Side-chain changes in a minibinder against an AraC family regulator

A phenylalanine at the end of a hydrophobic helical stretch stood out in the site, touched by two binder helices at once. It belonged to the target, an AraC family transcriptional regulator from Phyllobacteriaceae. Nothing here was measured; all structures and outcomes were predicted.

Target sequence: MALASLIAREIESDQPFHERHLDGLVDGFLTLLFDIRLEPERRRPALSEAQLRQAMAYIDAHCLETIRLSDLAGEVGLSETYFSHAFKAAAGVSPHRWVMQERVRRAQTLLREGDQPVSWVAAQCGFADQAHFSRVFRSVTGMTPGAWKREQ

Starting binder, 92 residues: SSEEEERRIRRMEEIARRFREKIEEALEEVEDRAYEEGGGSAAVRRKKRKLKMLLEFLEELYRRARRKGGRAGEVFEYIARRFMRAIDYVTA

In silico complex, binder last:
Amino acid sequence: MALASLIAREIESDQPFHERHLDGLVDGFLTLLFDIRLEPERRRPALSEAQLRQAMAYIDAHCLETIRLSDLAGEVGLSETYFSHAFKAAAGVSPHRWVMQERVRRAQTLLREGDQPVSWVAAQCGFADQAHFSRVFRSVTGMTPGAWKREQ
Amino acid sequence: SSEEEERRIRRMEEIARRFREKIEEALEEVEDRAYEEGGGSAAVRRKKRKLKMLLEFLEELYRRARRKGGRAGEVFEYIARRFMRAIDYVTA
């Protein structure tokens, strides 16, 4: 890709780089690669403190069900794209990741307090099957559900 | 000096490591989101391929910046910060 070659040339240049020129190359490259139209970055998406609390409360109430991004964004009166960026800026993770972390937190409680099979715990916490649950659980905690339970 | 160059190299290595971690997290999120929603595997594979292409390109830029030395690390860091923000948009 010609844009990639131009960007690599800027790395190897002996001349001081010009931020505006490099921005143009990088923006063009990212637009072509991800098939997105980047808006000028004059204002970053933001949630008010009230909107953040409202989004988190909605997630807490519904995290064991399928949460559609459209429903969550609509809860705070924003488009999906704006909401997702604003939420990640405020919470540090995407809305999807936040839901997964909340589900894992609830799974940890069930694993600690009971003798239920891992498959049962996965179902109770909104996961379609145990394999997916175990992958997400490890992603969040660093270990499998079974291993984690044994460490309790 | 040699110490300055070592510091520049360590900073570039840190940035490359953080970028790889961010890509790996993005790949997991794309997979999890598709699994939850029953999304089309072709669209998921395409997005994952593009994220992997971005990582490979950044790692190539790292190698070039390391070979060039001097202020090439500043250009590399500037690019890497922009690529990290793009990952946030893709996974939002």
């Amino acid at each position: 890709m010609a844009l990639a070659s131009l960007i690599a040339r800027e790395i190897e240049s002996d001349q001081p780089f010009h931020e505006r020129h490099l921005d143009g190359l990088v923006d063009g490259f990212l637009t072509l690669l991800f098939d997105i139209r980047l808006e000028p970055e004059r204002r970053r998406p933001a949630l008010s403190e009230a909107q953040l609390r409202q989004a988190m409360a909605y997630i807490d109430a519904h995290c064991l069900e399928t949460i559609r991004l459209s429903d969550l964004a609509g809860e705070v009166g924003l488009s999906e794209t704006y909401f997702s960026h604003a939420f990640k800026a405020a919470a540090g993770v995407s809305p999807h990741r936040w839901v997964m972390q909340e589900r894992v937190r609830r799974a940890q409680t069930l694993l600690r307090e009971g003798d239920q099979p891992v498959s049962w715990v996965a179902a109770q916490c909104g996961f379609a099957d145990q394999a997916h649950f175990s992958r997400v659980f490890r992603s969040v905690t660093g270990m499998t559900p079974g291993a984690w339970k044994r460490e309790q | 000096s040699s110490e300055e160059e070592e510091r520049r190299i360590r900073r570039m290595e840190e940035i490359a490591r953080r970028f790889r971690e961010k890509i790996e997290e993005a790949l997991e999120e794309v997979e999890d989101r598709a699994y939850e929603e029953g999304g089309g595997s072709a669209a998921v594979r395409r997005k994952k391929r593009k994220l992997k292409m971005l990582l490979e390109f950044l790692e190539e830029l790292y190698r070039r910046a390391r070979r060039k030395g001097g202020r090439a690390g500043e250009v590399f860091e500037y690019i890497a910060r922009r690529f990290m923000r793009a990952i946030d948009y893709v996974t939002a």

Binder helix 1 lay against target H96, M100 and H132, while helices 2 and 3 covered the hydrophobic surface running from target A4 to F34. Each mutant was made from, and compared with, the best binder so far, called the parent sequence.

With the parent sequence as the baseline, Y35F left predicted affinity about level. Removing this helix 1 hydroxyl cost a hydrogen bond to target D129, but the ring stayed against D129 and H132 and also reached R135. The hydroxyl seemed dispensable, and the change was not kept.

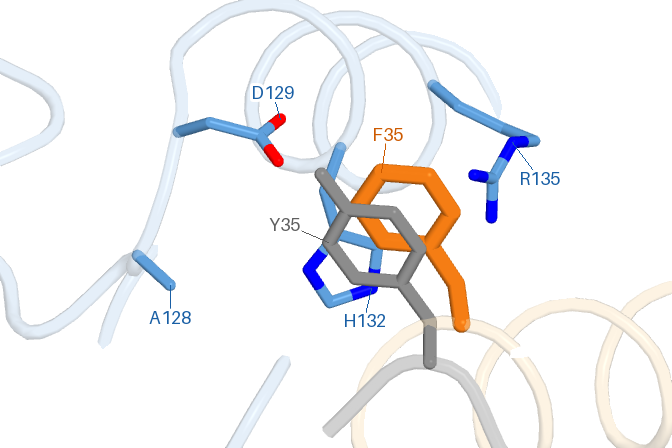
Y35F beside target D129, H132 and R135, with the old side chain gray, the new one orange and target residues blue. Throughout, dashed lines are the polar contacts of just the one model drawn; a bond that most other predictions lack is treated as absent in the text.

With F57Y in place, computed binding stayed level. The helix 2 ring still met target A4 and F29, trading contact with I7 for a hydrogen bond to the A4 backbone, perhaps an even exchange. The binder kept F57.

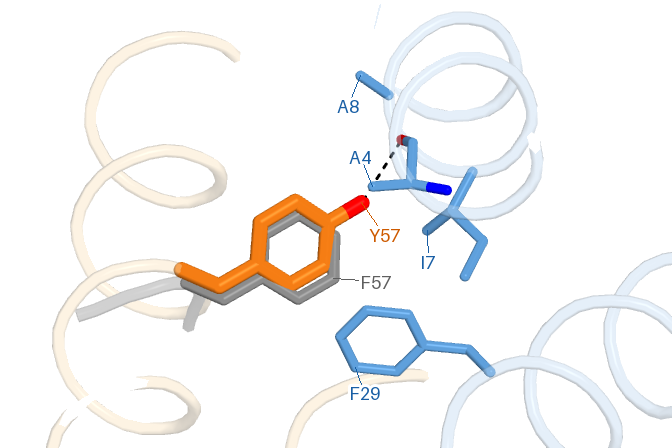
F57Y beside target A4, I7 and F29.

The prediction for E36L was an improvement. The helix 1 glutamate had touched target H96, M100 and H132 and formed a salt bridge with R103. Leucine settled against target H96, V99 and M100, and its backbone hydrogen-bonded to that of I67. A nonpolar side chain probably suited this largely hydrophobic patch better, though binder E28 and D32 also gained salt bridges to target R97. This mutant became the parent sequence.

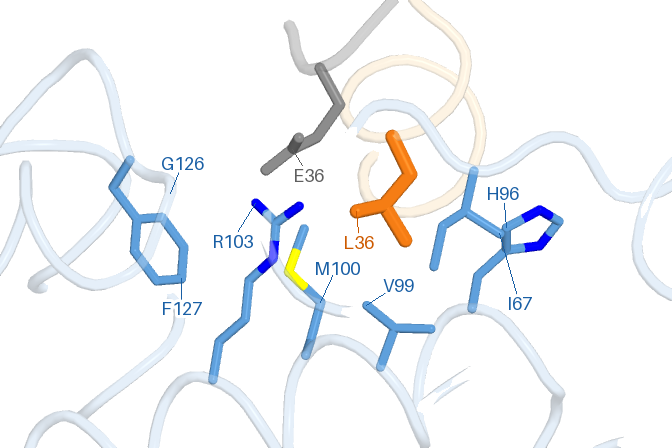
E36L among target I67, H96, V99, M100 and R103.

Taken as a pair, K50Y and L51Q appeared to disfavor modelled binding. On helix 2, tyrosine stayed against target L33 and F34 but lacked lysine's hydrogen bond to the L33 backbone, while glutamine only grazed F34, where leucine had rested. Either loss could have mattered, and both changes were dropped.

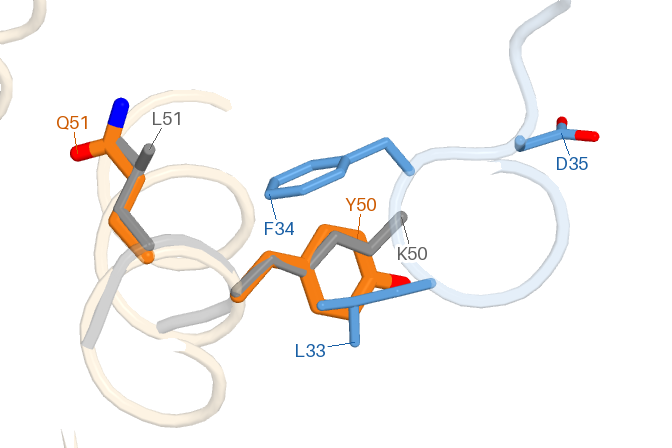
K50Y and L51Q beside target L33, F34 and D35.

In silico, Y35E lowered affinity for the target. In the current parent sequence, the tyrosine lay against target M100, F127 and H132 and hydrogen-bonded to the G126 and A128 backbones. Glutamate kept most of this, exchanging the G126 bond for one to H132. A charge was probably less welcome than a ring beside methionine and phenylalanine, and tyrosine stayed.

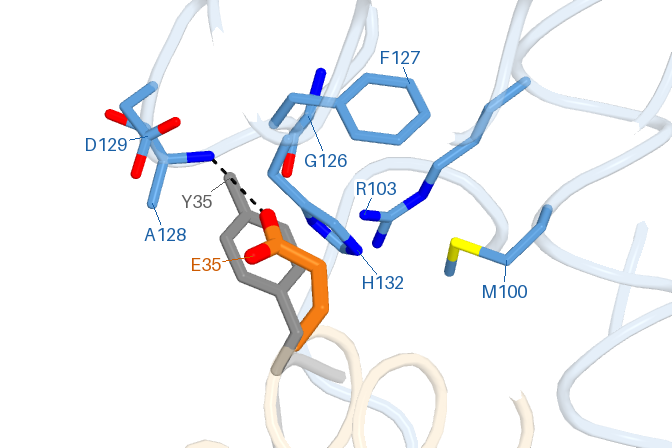
Y35E among target M100, G126, F127, A128 and H132.

The I79V change seemed to do nothing to predicted binding. On helix 3, the smaller valine kept target L22 and touched I7 and V26 instead of I11, apparently replacing one hydrophobic fit with another. It was not carried forward.

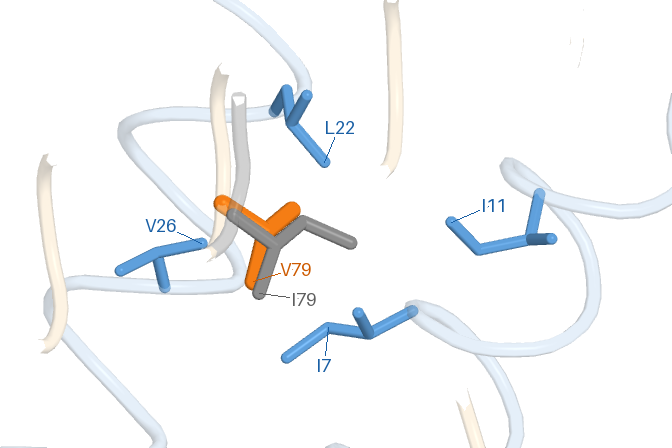
I79V among target I7, I11, L22 and V26.

Against the parent sequence, E28D kept computed affinity at baseline. The shorter acid on helix 1 retained the salt bridge to target R97 but lost the hydrogen bond to S139, which suggested that bond contributed little. The change was set aside.

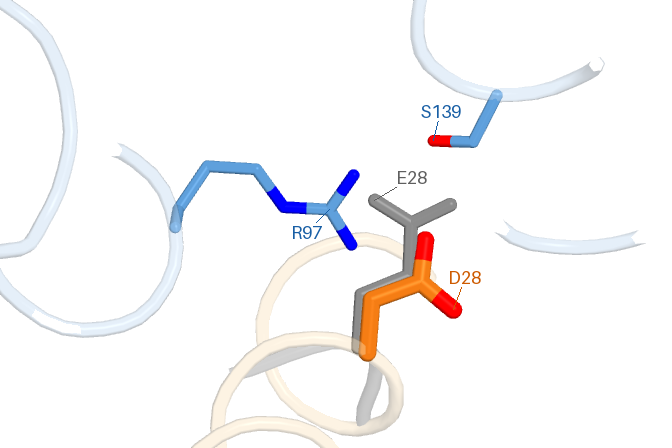
E28D beside target R97 and S139.

With F57R and R64D in place, predicted binding fell. Arginine at binder position 57 kept target F29 but lost A4 and I7. Aspartate at 64 found no lasting partner, giving up target A8 and the salt bridge to E12. Poorer hydrophobic cover and an acid near an acidic patch were both plausible causes, and neither change was kept.

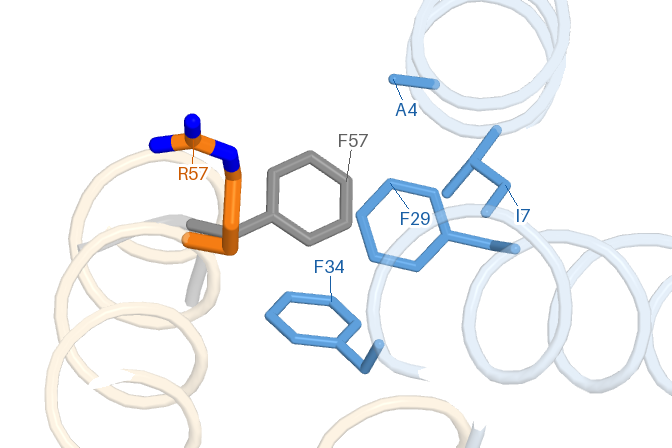
F57R beside target A4, I7, F29 and F34.

The modelled result for F57A with F83M was a setback. Alanine reached only target F29, losing A4 and I7. On helix 3, methionine merely brushed target V26 and F29, where phenylalanine had covered both along with L30. Removing both rings probably left this surface underfilled, and the pair was discarded.

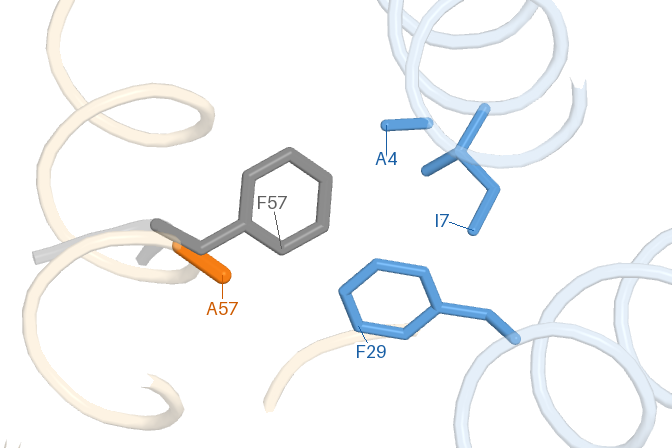
F57A beside target A4, I7 and F29.

Taken as a pair, E37K and A86I appeared binding-neutral in the prediction. On helix 1, glutamate had touched target R68 and hydrogen-bonded to H96 and the L69 backbone; lysine instead paired with target E80. On helix 3, isoleucine extended alanine's contact with target L30 to F34 and I36. Gains may have offset losses, and the parent sequence stood.

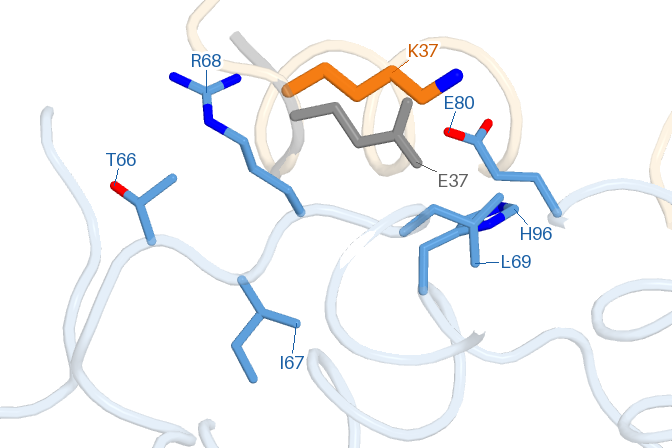
E37K among target R68, L69, E80 and H96.

In silico, E28I did not appreciably alter affinity. Isoleucine scarcely reached target R97 and S139, giving up glutamate's salt bridge and hydrogen bond. Those polar links apparently brought little net benefit. The change was not kept.

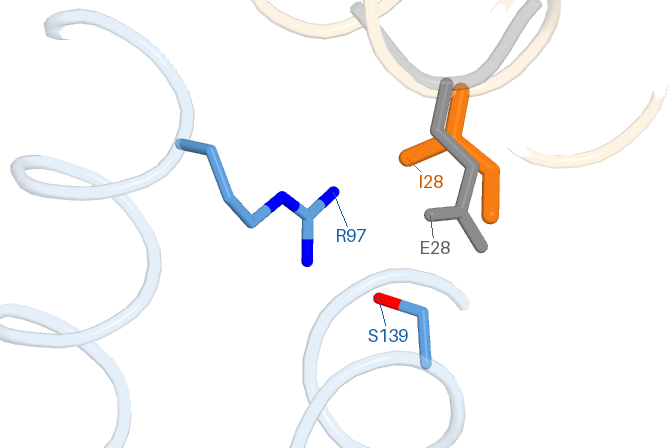
E28I beside target R97 and S139.

The R64L change seemed to make no difference to computed binding. Leucine stayed against target A8 without the salt bridge to E12, so nonpolar contact may have been enough at this helix 2 position. The binder kept arginine.

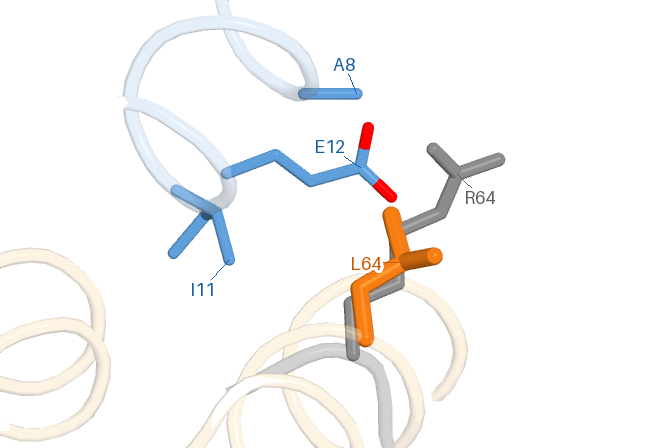
R64L beside target A8, I11 and E12.

Relative to the parent sequence, V75I held predicted affinity at baseline. The larger helix 3 side chain kept target E10 and I11, but both it and binder Y78 lost touch with target F17. The extra carbon brought no evident benefit and was not retained.

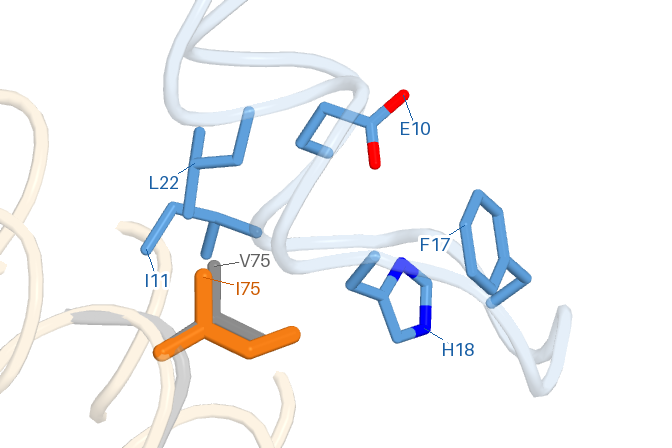
V75I beside target E10, I11 and F17.

With only F83M in place, modelled binding stayed level. Methionine lay against target V26 and F29 and lost L30, which binder L54 picked up. This pointed to F57A, alone or in combination, as the source of the earlier setback with F83M. The parent sequence was unchanged.

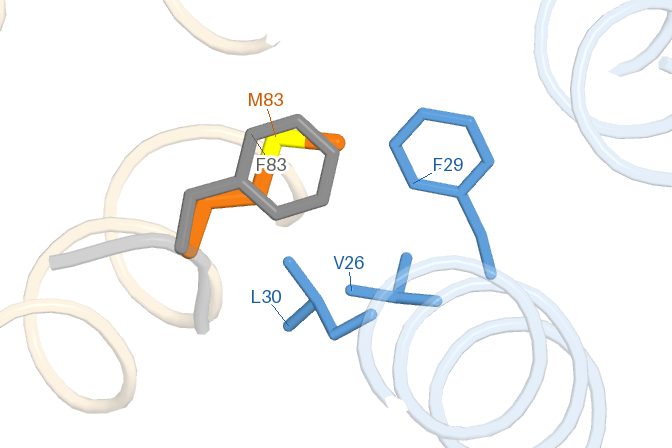
F83M beside target V26, F29 and L30.

The prediction for A86E was a neutral change. Glutamate touched target L30 as alanine had, while binder Y89 lost target I36 and R37 and gained H85. The position seemed to have room for a longer, charged side chain, but alanine stayed.

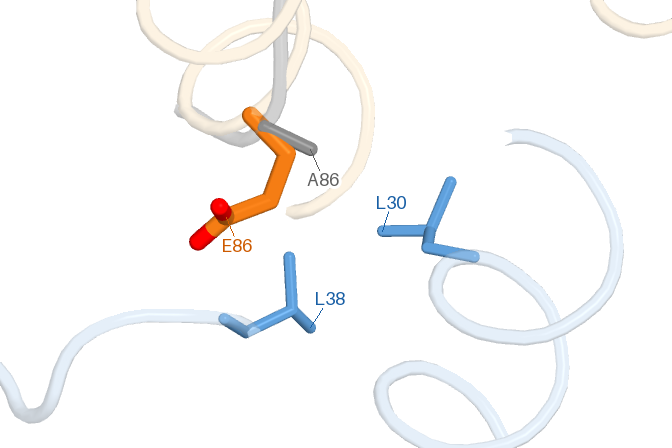
A86E beside target L30 and L38.

Taken together, E28Q and Y35F appeared to favor computed binding. Glutamine still rested on target R97, without the salt bridge or the hydrogen bond to S139. Phenylalanine kept target M100, F127 and H132 but lost the bonds to the G126 and A128 backbones. These losses did not explain the gain, though the less polar groups may have been easier to strip of water. Y35F had been neutral in an earlier background, and neither change could be credited alone. Both entered the parent sequence.

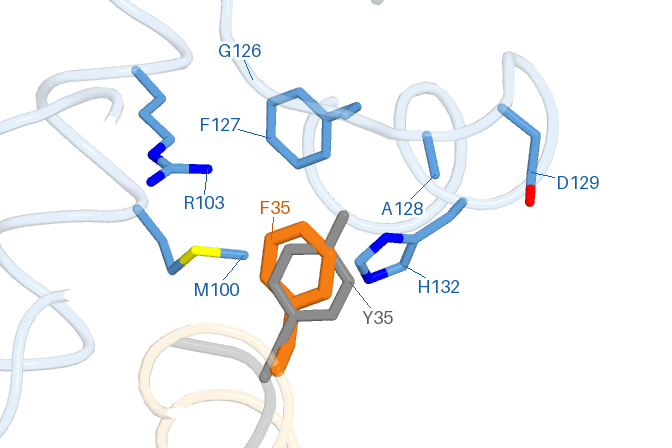
Y35F among target M100, G126, F127, A128 and H132.

In silico, K22L with E37R lowered affinity for the target. Leucine removed a helix 1 positive charge from near target K88 but made no stable contact. Arginine lost glutamate's hydrogen bonds with target R68, L69 and H96 and only skimmed L64, T66 and G126. That network may have mattered, but the earlier mutant containing E37K had lost such bonds without a net cost, so the cause remained unclear. Both changes were dropped.

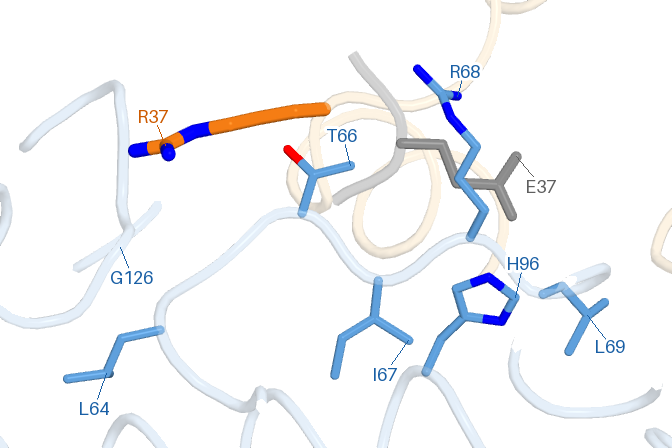
E37R among target L64, T66, R68, L69 and H96.

The Q28L change seemed to help predicted binding. Glutamine had touched only target R97, whereas leucine lay against both R97 and S139. Nearby, binder E29 rearranged its hydrogen bonds and gained a salt bridge to target K88. Since isoleucine had hardly reached this spot and had been neutral in an earlier parent sequence, shape or background probably mattered as well as hydrophobicity. The change was kept.

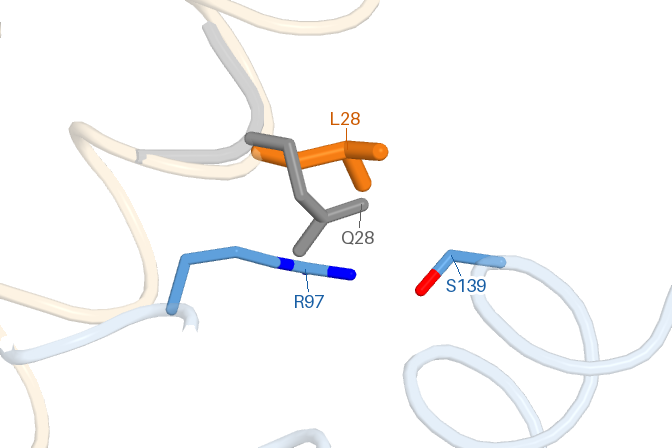
Q28L beside target R97 and S139.

That mutant was the best overall. It differed from the start by E28L, Y35F and E36L, all on helix 1, and was predicted to be a far better binder, with a confidently modelled interface.

Final binder: SSEEEERRIRRMEEIARRFREKIEEALLEVEDRAFLEGGGSAAVRRKKRKLKMLLEFLEELYRRARRKGGRAGEVFEYIARRFMRAIDYVTA

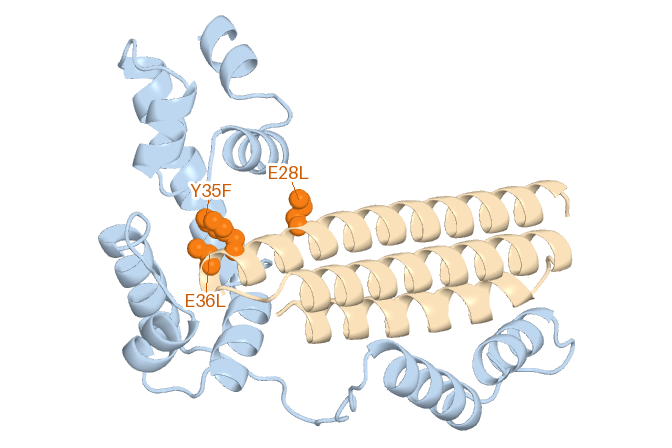
The final complex, with the target pale blue, the binder pale orange and the side chains that differ from the start as orange spheres.

On helix 1, the predictions favored well-fitting nonpolar side chains: leucine at binder position 28 against target R97 and S139, an aromatic ring at 35 against target M100, F127 and H132, and leucine at 36 against target H96, V99 and M100. Binder E29, D32 and E37 remained around them as polar partners for target K88, R97 and H96, respectively.

On helices 2 and 3, the favored design covered the target's hydrophobic surface with binder L51, L54, F57, L61, Y78, I79 and F83, and met its acidic residues with binder K50, R64, K68 and R82. Either phenylalanine or tyrosine served at binder position 57, while 64, 75, 79, 83 and 86 each tolerated a single change without gain. The predictions argued against glutamate at 35 and, on the evidence of paired changes only, against losing the ring at 57, K50Y with L51Q, and K22L with E37R. Overall, they rewarded nonpolar fit more than the preservation of every salt bridge and hydrogen bond.